The target is an IS3 family transposase from Streptomyces, possibly a single domain of it: MNRFQFVADHARRFGVKRLRQVLGIARSSFYYWCRTAPLRAARQAADAQLAAKIREVHRDSDGTYGVPRITAELCGNGQQVNHKRVARLMRSIGLAGLRLRKRHRTTSRTRLR

The starting binder is an antibody Fv, with VH and VL each numbered sequentially: VH: EVQLQQSGPELVKPGASVKMSCKASGYTFTNHKMHWVKQKPGQGLEWIGYINPKYGKTKYNEKFKGKATLTSDKSSSTAYMELSSLTSEDSAVYYCARAPSLGYWGQGTLVTVSA VL: DIVMTQSPATLSVTPGDRVSLSCRASQSVELLLHWYRQKSHESPRLLIKYANELESGIPSRFSGSGSGSDFTLSINSVEPEDVGVYYCQNDYGTSLTFGSGTKLEIK

In silico complex, binder last:
Amino acid sequence: MNRFQFVADHARRFGVKRLRQVLGIARSSFYYWCRTAPLRAARQAADAQLAAKIREVHRDSDGTYGVPRITAELCGNGQQVNHKRVARLMRSIGLAGLRLRKRHRTTSRTRLR
Amino acid sequence: EVQLQQSGPELVKPGASVKMSCKASGYTFTNHKMHWVKQKPGQGLEWIGYINPKYGKTKYNEKFKGKATLTSDKSSSTAYMELSSLTSEDSAVYYCARAPSLGYWGQGTLVTVSA
Amino acid sequence: DIVMTQSPATLSVTPGDRVSLSCRASQSVELLLHWYRQKSHESPRLLIKYANELESGIPSRFSGSGSGSDFTLSINSVEPEDVGVYYCQNDYGTSLTFGSGTKLEIK
């Protein structure tokens, strides 16, 4: 549970100052958190939108595109995004690319011919 | 600029086959699936299937298996759809459209099946 | 297959009206829902992608909202050129499905 959210949810009944003092939250930290709530919501919405685009690109590649190729495709379509953000979102929605042959292909390919 | 140019209208007899084309330009043909959509006069849109031109992989709406065959030619950047054993139920406009989010559509190919 | 249900089937309006078109999916499609308009004798045109992203070149009077299984296309002030049939389309699975359409017409 987020202590700032707890204060906001119960402030009407118990008062902000009392709740802050009980939970050990500085006054300035709580009001900064309140002021930045719209920015946090906007980031969540942007992440959800980007995750949908990642899922679509991944499906359209038949599951073969990993982070580098998905990032390149999104950037080529005008999306401003970096590898780290794509990687984080792919992990959060359980997607990975096809790089599976590196070790298996090397073993199978070497010297058998 | 992305463009999808479809072949012209077809007037065909029942039982025959027809093959139509969708020539793509303005992008790397093999990087995007090509979808096909049917629209009977005065009716809605019905998805037929897609081809992935990179691998030749296809997927069909079950309703159109055995009716439609999707192919492509990488060297000419052209997708094709062949309709077989034509009946009056096949009279429609047929569109090609490029994935993702189907932002680019061809102008449509009118097929009329008439005795 | 995911069934897309659109309502109303027909909407008759006066220019300047604010209108809302409904699209419901039989299961969650997350944000993978797109909206198209088809004018008479034309190809469909993409208006809104990923539920709420306005396609380039589409007037700002169009907007989309919703996620999961319940989606809305809004036009805040209808113009005569907006006459046509509006389709929602599921992009979640490997099979695409379209709604039956909402016809927008001017009284």
């Amino acid at each position: 549970m987020n202590r700032f959210q707890f204060v906001a949810d119960h402030a009407r009944r118990f008062g902000v100052k009392r709740l802050r003092q009980v939970l050990g939250i500085a006054r300035s930290s709580f009001y900064y958190w309140c002021r930045t709530a719209p920015l946090r919501a906007a980031r969540q919405a942007a992440d959800a939108q980007l995750a949908a685009k990642i899922r679509e690109v991944h499906r359209d590649s038949d599951g073969t595109y990993g982070v580098p190729r998905i990032t390149a495709e999104l950037c080529g379509n005008g999306q401003q995004v970096n590898h780290k953000r794509v990687a984080r979102l792919m992990r959060s929605i359980g997607l990975a690319g096809l790089r599976l042959r590196k070790r298996h292909r090397t073993t199978s390919r070497t010297r058998l011919r | 600029e992305v463009q999808l140019q479809q072949s012209g209208p077809e007037l065909v007899k029942p039982g025959a086959s027809v093959k139509m084309s969708c020539k793509a330009s303005g992008y790397t043909f093999t990087n995007h699936k090509m979808h096909w959509v049917k629209q009977k006069p005065g009716q809605g849109l019905e998805w037929i299937g897609y081809i992935n031109p990179k691998y030749g992989k296809t997927k069909y709406n079950e309703k159109f298996k055995g009716k439609a065959t999707l192919t492509s030619d990488k060297s000419s950047s052209t997708a094709y759809m062949e309709l077989s054993s034509l009946t009056s139920e096949d009279s429609a406009v047929y569109y090609c459209a490029r994935a993702p989010s189907l932002g680019y559509w061809g102008q449509g190919t009118l097929v009329t099946v008439s005795a | 297959d995911i069934v897309m249900t659109q309502s109303p089937a027909t909407l008759s309006v006066t220019p300047g009206d604010r209108v809302s078109l409904s699209c419901r999916a039989s299961q969650s499609v997350e944000l993978l829902l797109h909206w198209y308009r088809q004018k008479s004798h034309e190809s469909p045109r993409l208006l809104i992608k990923y539920a709420n992203e306005l396609e380039s070149g589409i007037p700002s009077r169009f907007s989309g909202s919703g996620s999961g299984s319940d989606f809305t296309l809004s036009i805040n002030s209808v113009e005569p050129e907006d006459v046509g049939v509006y389709y929602c389309q599921n992009d979640y699975g490997t099979s695409l499905t379209f709604g039956s359409g909402t016809k927008l017409e001017i009284k």

All structures and binding changes described here are computer predictions, not laboratory measurements.

True or false: VH K33E with VL N52Y changes the starting design's predicted binding very little. False; it deteriorates sharply. VH Lys33, in CDR-H1, starts out salt-bridged to target Asp62, packed against Asp60 and hydrogen-bonded to the backbone of Arg59. VL Asn52, in CDR-L2, hydrogen-bonds to target Gln49. The variant cannot be placed reliably. A glutamate facing two aspartates is plausibly repelled, but the bulky tyrosine could also be responsible.

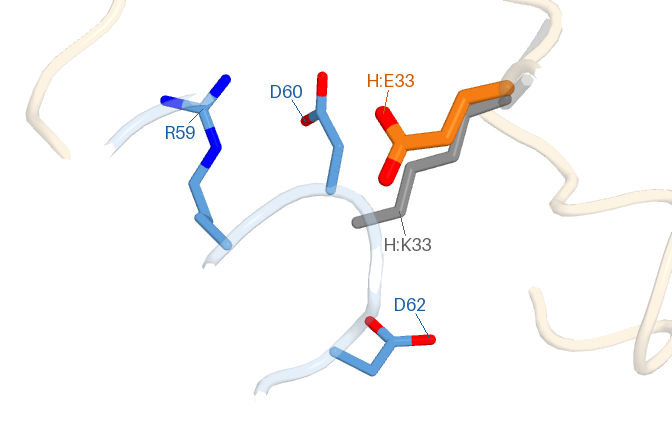
VH K33E, overlaid on the earlier pose near target Arg59, Asp60 and Asp62, with the old side chain gray, the new one orange and the target's residues blue. These views use one predicted model apiece and draw its polar contacts as dashes; the text follows the consensus of the predictions, so the two can differ.

What happens to predicted binding if we go with VH K33I and VH S101Y? It is roughly unchanged, so the starting design stays. VH Ile33 still rests against target Asp60 but loses the salt bridge and hydrogen bond. In CDR-H3, VH Tyr101 only grazes target Glu56, to which the serine's backbone was hydrogen-bonded, while VL Leu31 gains contact with target Gln49. The positive charge at VH 33 appears dispensable, at least in this pairing.

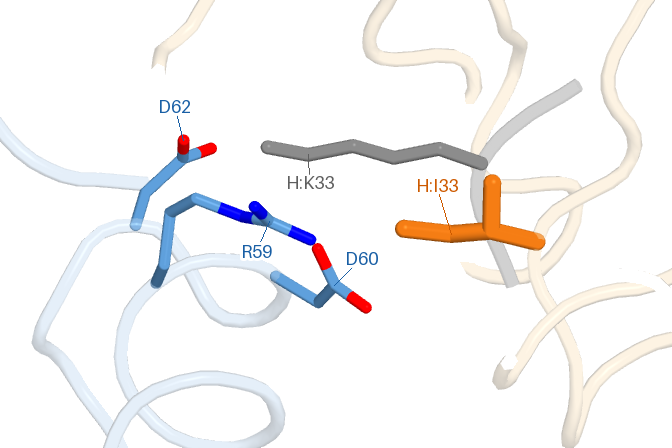
VH K33I beside target Arg59, Asp60 and Asp62.

Can a variant with VH P100K and VL Y50K out-bind the starting design? No, it is predicted to fall far short. VH Pro100 lies against target Glu56. VL Tyr50, in CDR-L2, covers target Lys53 and Glu56, hydrogen-bonds to the latter and reaches Gln49 through a backbone hydrogen bond. Lysines might seem to suit a glutamate, yet no dependable pose emerges. Losing the ring, adding charge near target Lys53 or loosening CDR-H3 could each contribute.

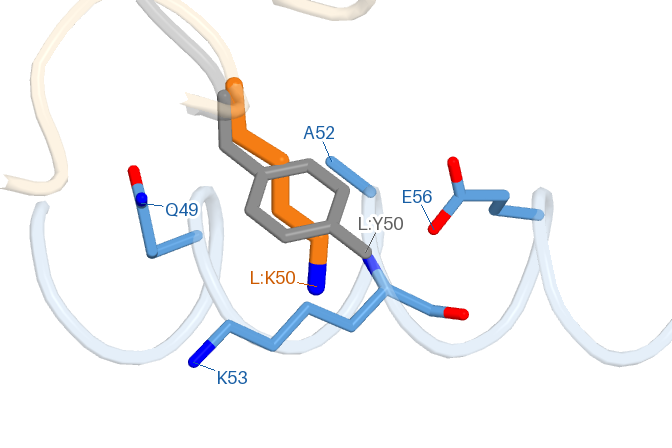
VL Y50K, overlaid on the earlier pose, with target Gln49, Ala52, Lys53 and Glu56.

True or false: VH S101A with VL D91E makes little difference to modelled binding. False; it becomes much weaker, with no trustworthy pose. VL Asp91, in CDR-L3, salt-bridges to target Arg59 but also presses against the like-charged Glu56. A longer acid may aggravate that repulsion. VH Ser101 bonds to target Glu56 through its backbone, which alanine could also do, though this round cannot separate the two mutations.

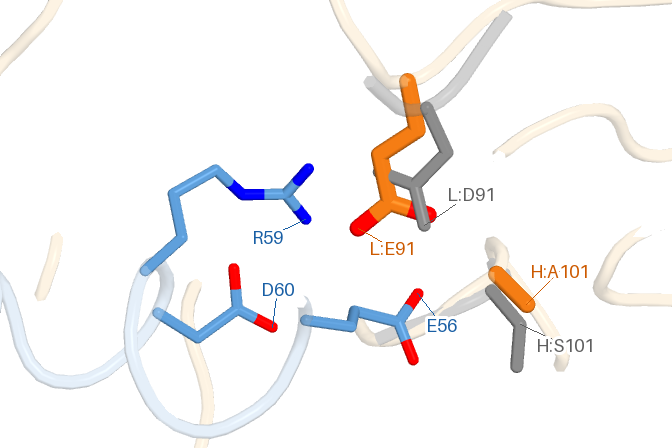
VL D91E and VH S101A, overlaid on the earlier pose, with target Glu56, Arg59 and Asp60.

What does VL Y50N do to predicted binding? It weakens it greatly, and the model no longer settles on a pose. This time the tyrosine is changed alone. Asparagine can form hydrogen bonds, but it lacks the reach and broad face that VL Tyr50 lays over target Lys53 and Glu56, which suggests that the ring matters.

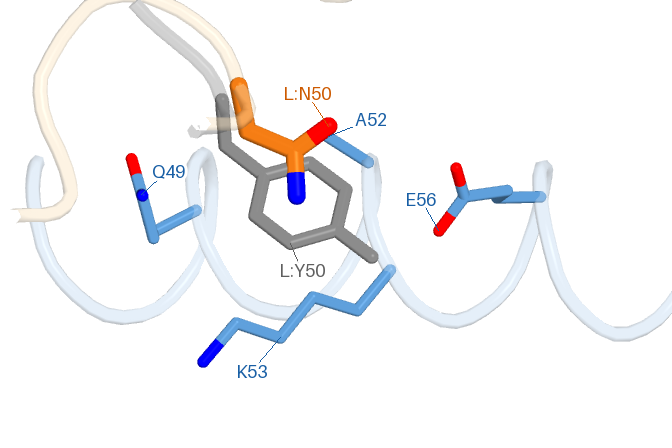
VL Y50N, overlaid on the earlier pose, with target Gln49, Ala52, Lys53 and Glu56.

Can VH A99K with VL E53Q beat the starting design? No, the prediction is a tie, and neither is kept. VH Ala99, in CDR-H3, hardly reaches target Asp60; the lysine packs against Glu56, as VH Pro100 no longer does, but approaches the positive Arg59. In CDR-L2, VL Gln53 replaces a salt bridge to target Lys53 with a hydrogen bond and loses the bond to Gln49. Gains and losses may cancel.

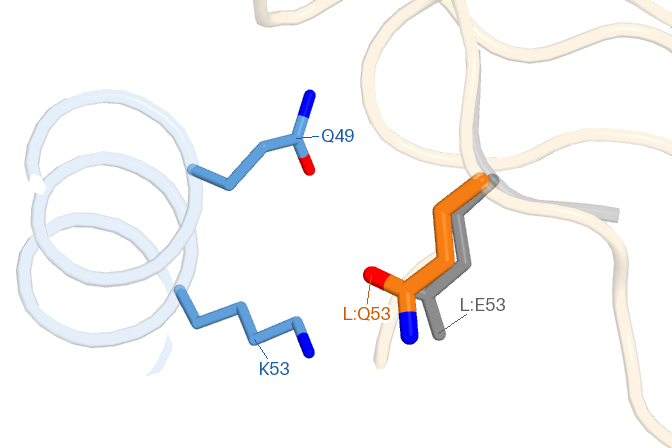
VL E53Q beside target Gln49 and Lys53.

True or false: VL L32H leaves predicted binding about where it is. False; it improves, and this becomes the best design so far. In CDR-L1, the leucine packs against Ala52 and Arg55 on a target helix. Histidine keeps both contacts and adds packing and a hydrogen bond with Glu56. A side chain that both packs and donates a hydrogen bond seems to suit this partly charged surface. The gain comes despite losing the salt bridge from VL Glu30 to target Arg55, along with VH Ser101's bond to target Glu56 and VL Asp91's packing against it.

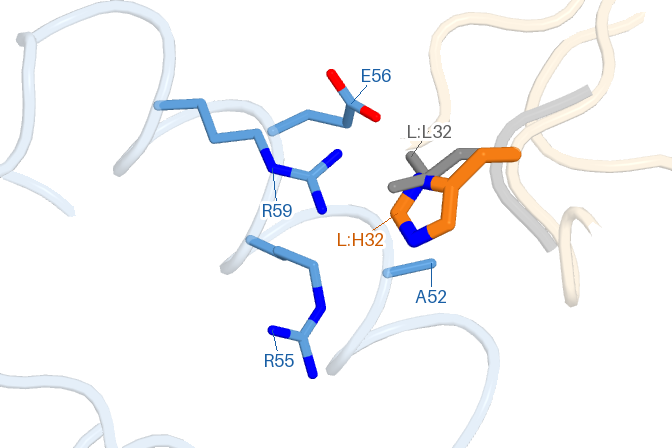
VL L32H among target Ala52, Arg55, Glu56 and Arg59.

What happens to computed binding with VH K54G? It gets far weaker, and the pose becomes uncertain. VH Lys54, in CDR-H2, sits near the like-charged target Arg69, so removing it might be expected to help. The contacts do not explain the result; glycine may make the loop too flexible.

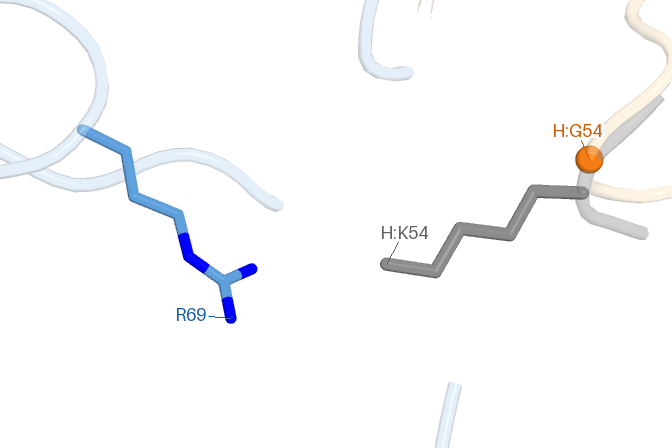
VH K54G near target Arg69.

Can VL Y50H out-bind the best design so far? No, it ties in the model, so tyrosine stays. Histidine preserves the backbone hydrogen bond to target Gln49 and the packing on Ala52, Lys53 and Glu56. It and VH Ser101 gain hydrogen bonds to target Glu56, while VL His32 loses its own. Set beside asparagine and lysine, this points to a preference for a flat ring at VL 50.

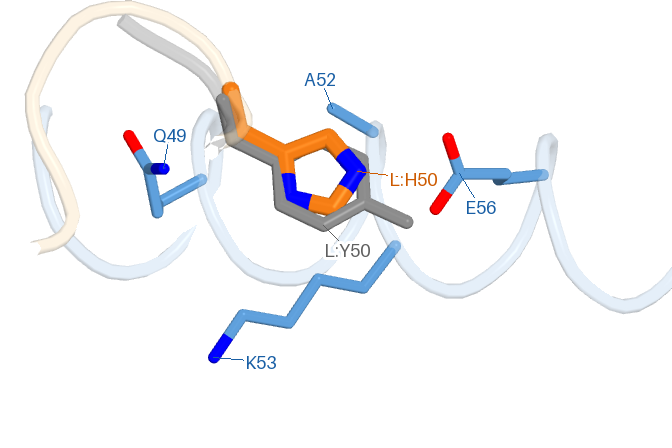
VL Y50H against target Gln49, Ala52, Lys53 and Glu56.

True or false: VL D91S has little effect on predicted binding. False; it improves, and the serine is carried forward alongside VL His32. By now the aspartate has no salt bridge to target Arg59 but still sits near Glu56. Serine turns that repulsion into a hydrogen bond and keeps the backbone bond to Arg59, while VL Leu31 and VL Tyr50 gain packing on target Gln49. Relief of the charge clash is the likely benefit.

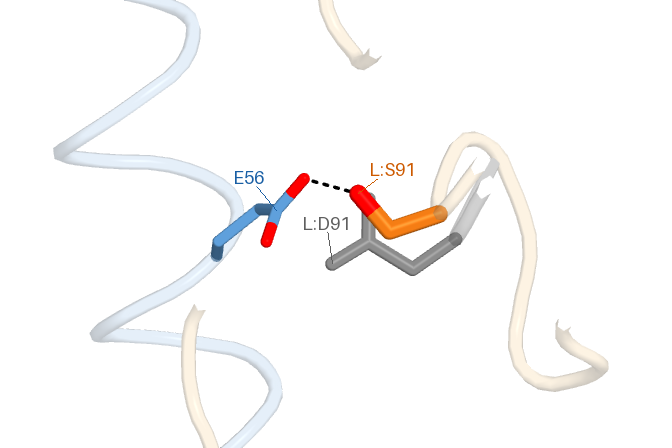
VL D91S next to target Glu56.

What happens if we go with VH H32R? Predicted binding drops steeply. This CDR-H1 histidine hydrogen-bonds to target Asp60 and Glu73. Arginine makes a salt bridge with Glu73 and a hydrogen bond to Asn77, but gives up Asp60. VH Lys33's backbone bond and VH Pro100's packing with target Asp60 also go, as does VL His32's bond to target Glu56. The new salt bridge seems a poor trade for that network.

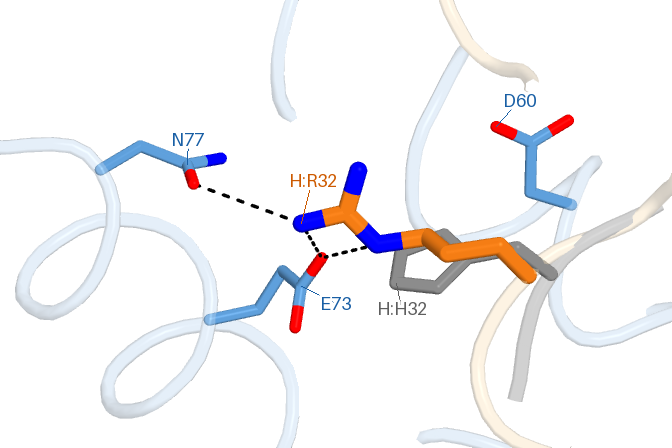
VH H32R with target Asp60, Glu73 and Asn77.

Can VL L31F with VL T94D out-bind the best design so far? Yes, it is predicted to, and both mutations are kept. In CDR-L1, phenylalanine extends the leucine's coverage of target Ala48 and Gln49 to Ala45; small alanines leave a helix face open to a large ring. In CDR-L3, aspartate packs against target Arg59 as threonine did, without a salt bridge. VH His32 also gains packing on target Asp60. The wider hydrophobic contact is an appealing explanation, but neither mutation is tested alone.

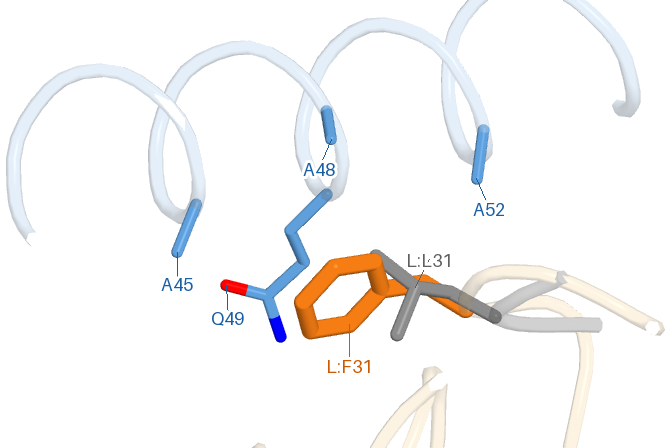
VL L31F along target Ala45, Ala48, Gln49 and Ala52.

True or false: VL F31P with VL D94L hardly alters modelled binding. False; it deteriorates greatly, leaving no convincing pose. Proline cannot span target Ala45, Ala48 and Gln49 as the ring does, and it may distort CDR-L1. Leucine puts a nonpolar group where aspartate meets target Arg59. Either could be costly.

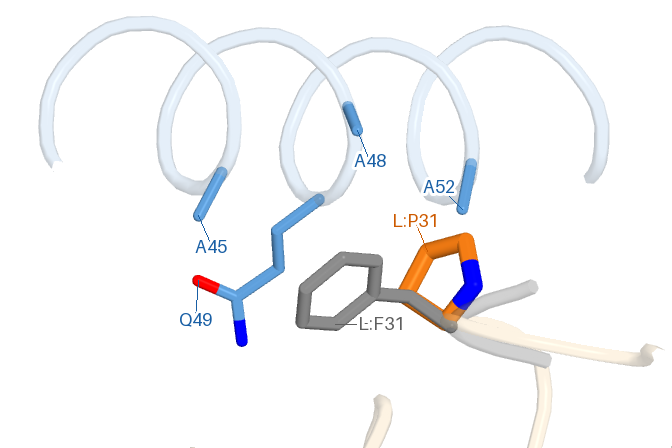
VL F31P, overlaid on the earlier pose, with target Ala45, Ala48, Gln49 and Ala52.

What do VH H32K and VL S91D do to predicted binding? They make it much weaker. The lysine abandons the histidine's hydrogen bond and packing with target Asp60 for a salt bridge to Glu73. The aspartate restores the repulsion with target Glu56. VH Lys33 and VH Asn52 lose their bonds to target Asp62, although VL Asp94 gains a salt bridge to target Arg59. Earlier rounds give reason to suspect both mutations.

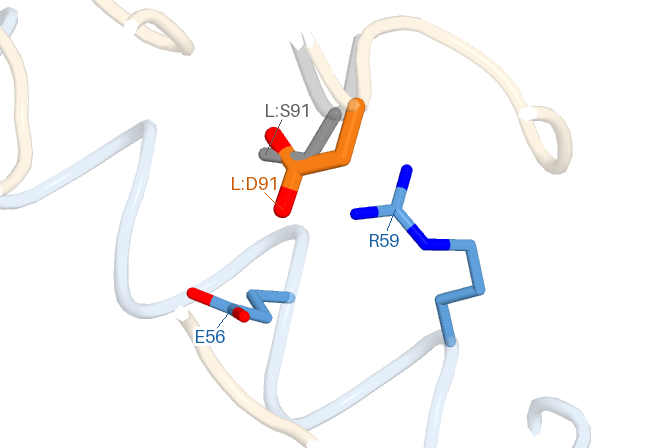
VL S91D beside target Glu56 and Arg59.

Can VH H32R, applied now to the design carrying VL Phe31 and VL Asp94, come out ahead? No, it is predicted to fall short. Arginine again bridges to target Glu73 and leaves Asp60, and VH Lys57 loses its packing on target Asp62. The penalty is smaller than before, but long positive side chains consistently appear to reach past the more useful partner.

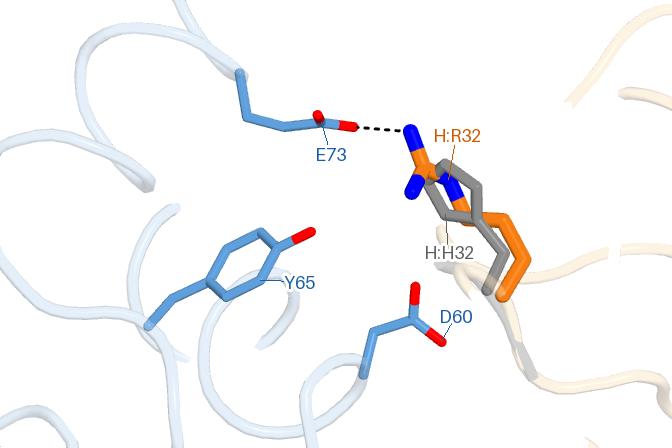
VH H32R with target Asp60, Tyr65 and Glu73.

True or false: VL S91G with VL G93T changes predicted binding very little. True, and neither is adopted. VL Gly91 keeps the backbone bond to target Arg59 but loses the serine's bond to Glu56. VL Thr93, also in CDR-L3, merely brushes target Arg59, losing a backbone bond. In possible compensation, VL His34 hydrogen-bonds to target Glu56 and VH Pro100 packs against it. Avoiding an acid at VL 91 may matter more than having a hydroxyl there.

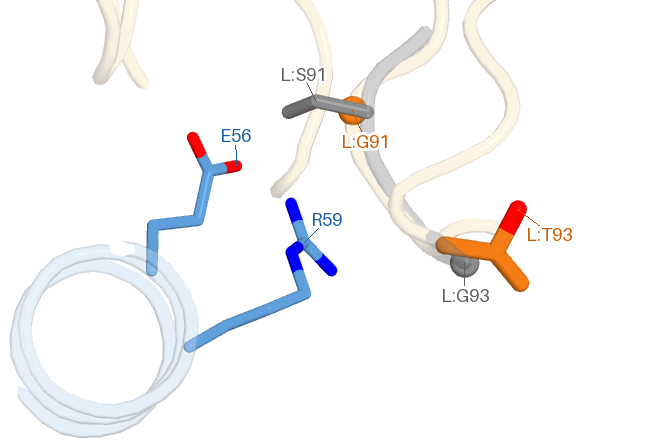
VL S91G and VL G93T near target Glu56 and Arg59.

What happens to computed binding with VL G93A? Nothing really, so glycine stays. Alanine keeps the backbone hydrogen bond to target Arg59, suggesting there is room for a methyl group. VL Tyr50 loses its hydrogen bond to target Glu56 with little apparent cost.

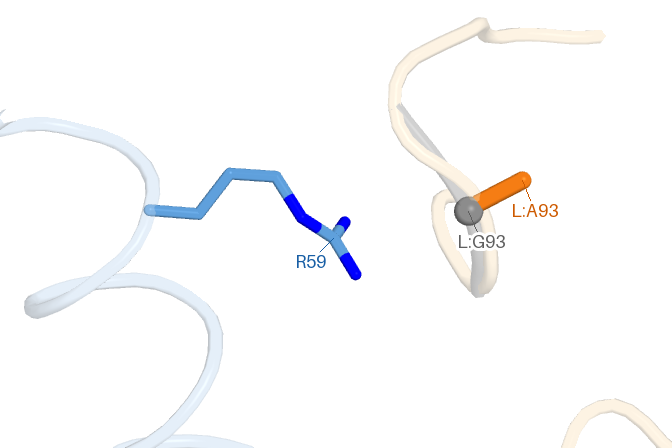
VL G93A beside target Arg59.

The best design overall carries VL L31F, L32H, D91S and T94D, with VH unchanged. It has a confidently modelled interface and is predicted to bind far better than the starting design: VH: EVQLQQSGPELVKPGASVKMSCKASGYTFTNHKMHWVKQKPGQGLEWIGYINPKYGKTKYNEKFKGKATLTSDKSSSTAYMELSSLTSEDSAVYYCARAPSLGYWGQGTLVTVSA VL: DIVMTQSPATLSVTPGDRVSLSCRASQSVEFHLHWYRQKSHESPRLLIKYANELESGIPSRFSGSGSGSDFTLSINSVEPEDVGVYYCQNSYGDSLTFGSGTKLEIK

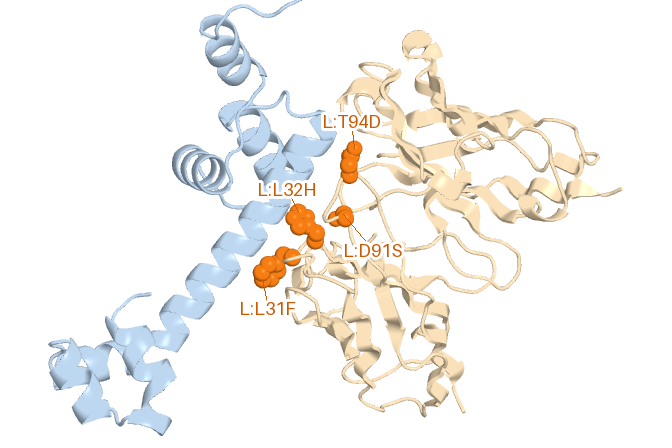
The whole final complex, with the target pale blue, the binder pale orange and the side chains that differ from the start as orange spheres.

The predictions favor a binder that covers the target helix from Ala45 to Asp60 with rings and uncharged hydrogen-bonding groups. That means a sizeable hydrophobic side chain at VL 31 over target Ala45, Ala48 and Gln49, histidine at VL 32 against target Ala52, Arg55 and Glu56, and tyrosine or histidine at VL 50 across target Lys53 and Glu56. VL 91 does best small and neutral beside target Glu56, while the CDR-L3 backbone holds target Arg59, with glycine or alanine at VL 93. In VH, they favor His32 on target Asp60, with Lys33, Asn52 and Lys57 around the loop residue Asp62 of the target, although isoleucine appears tolerated at VH 33.

They disfavor an acid at VL 91, loss of the ring at VL 50, long positive side chains at VH 32 and glycine at VH 54. An acid at VH 33 and proline at VL 31 are also suspect, though each is seen only alongside another mutation. On this target, an extra salt bridge is not expected to help if it pulls the binder away from Asp60.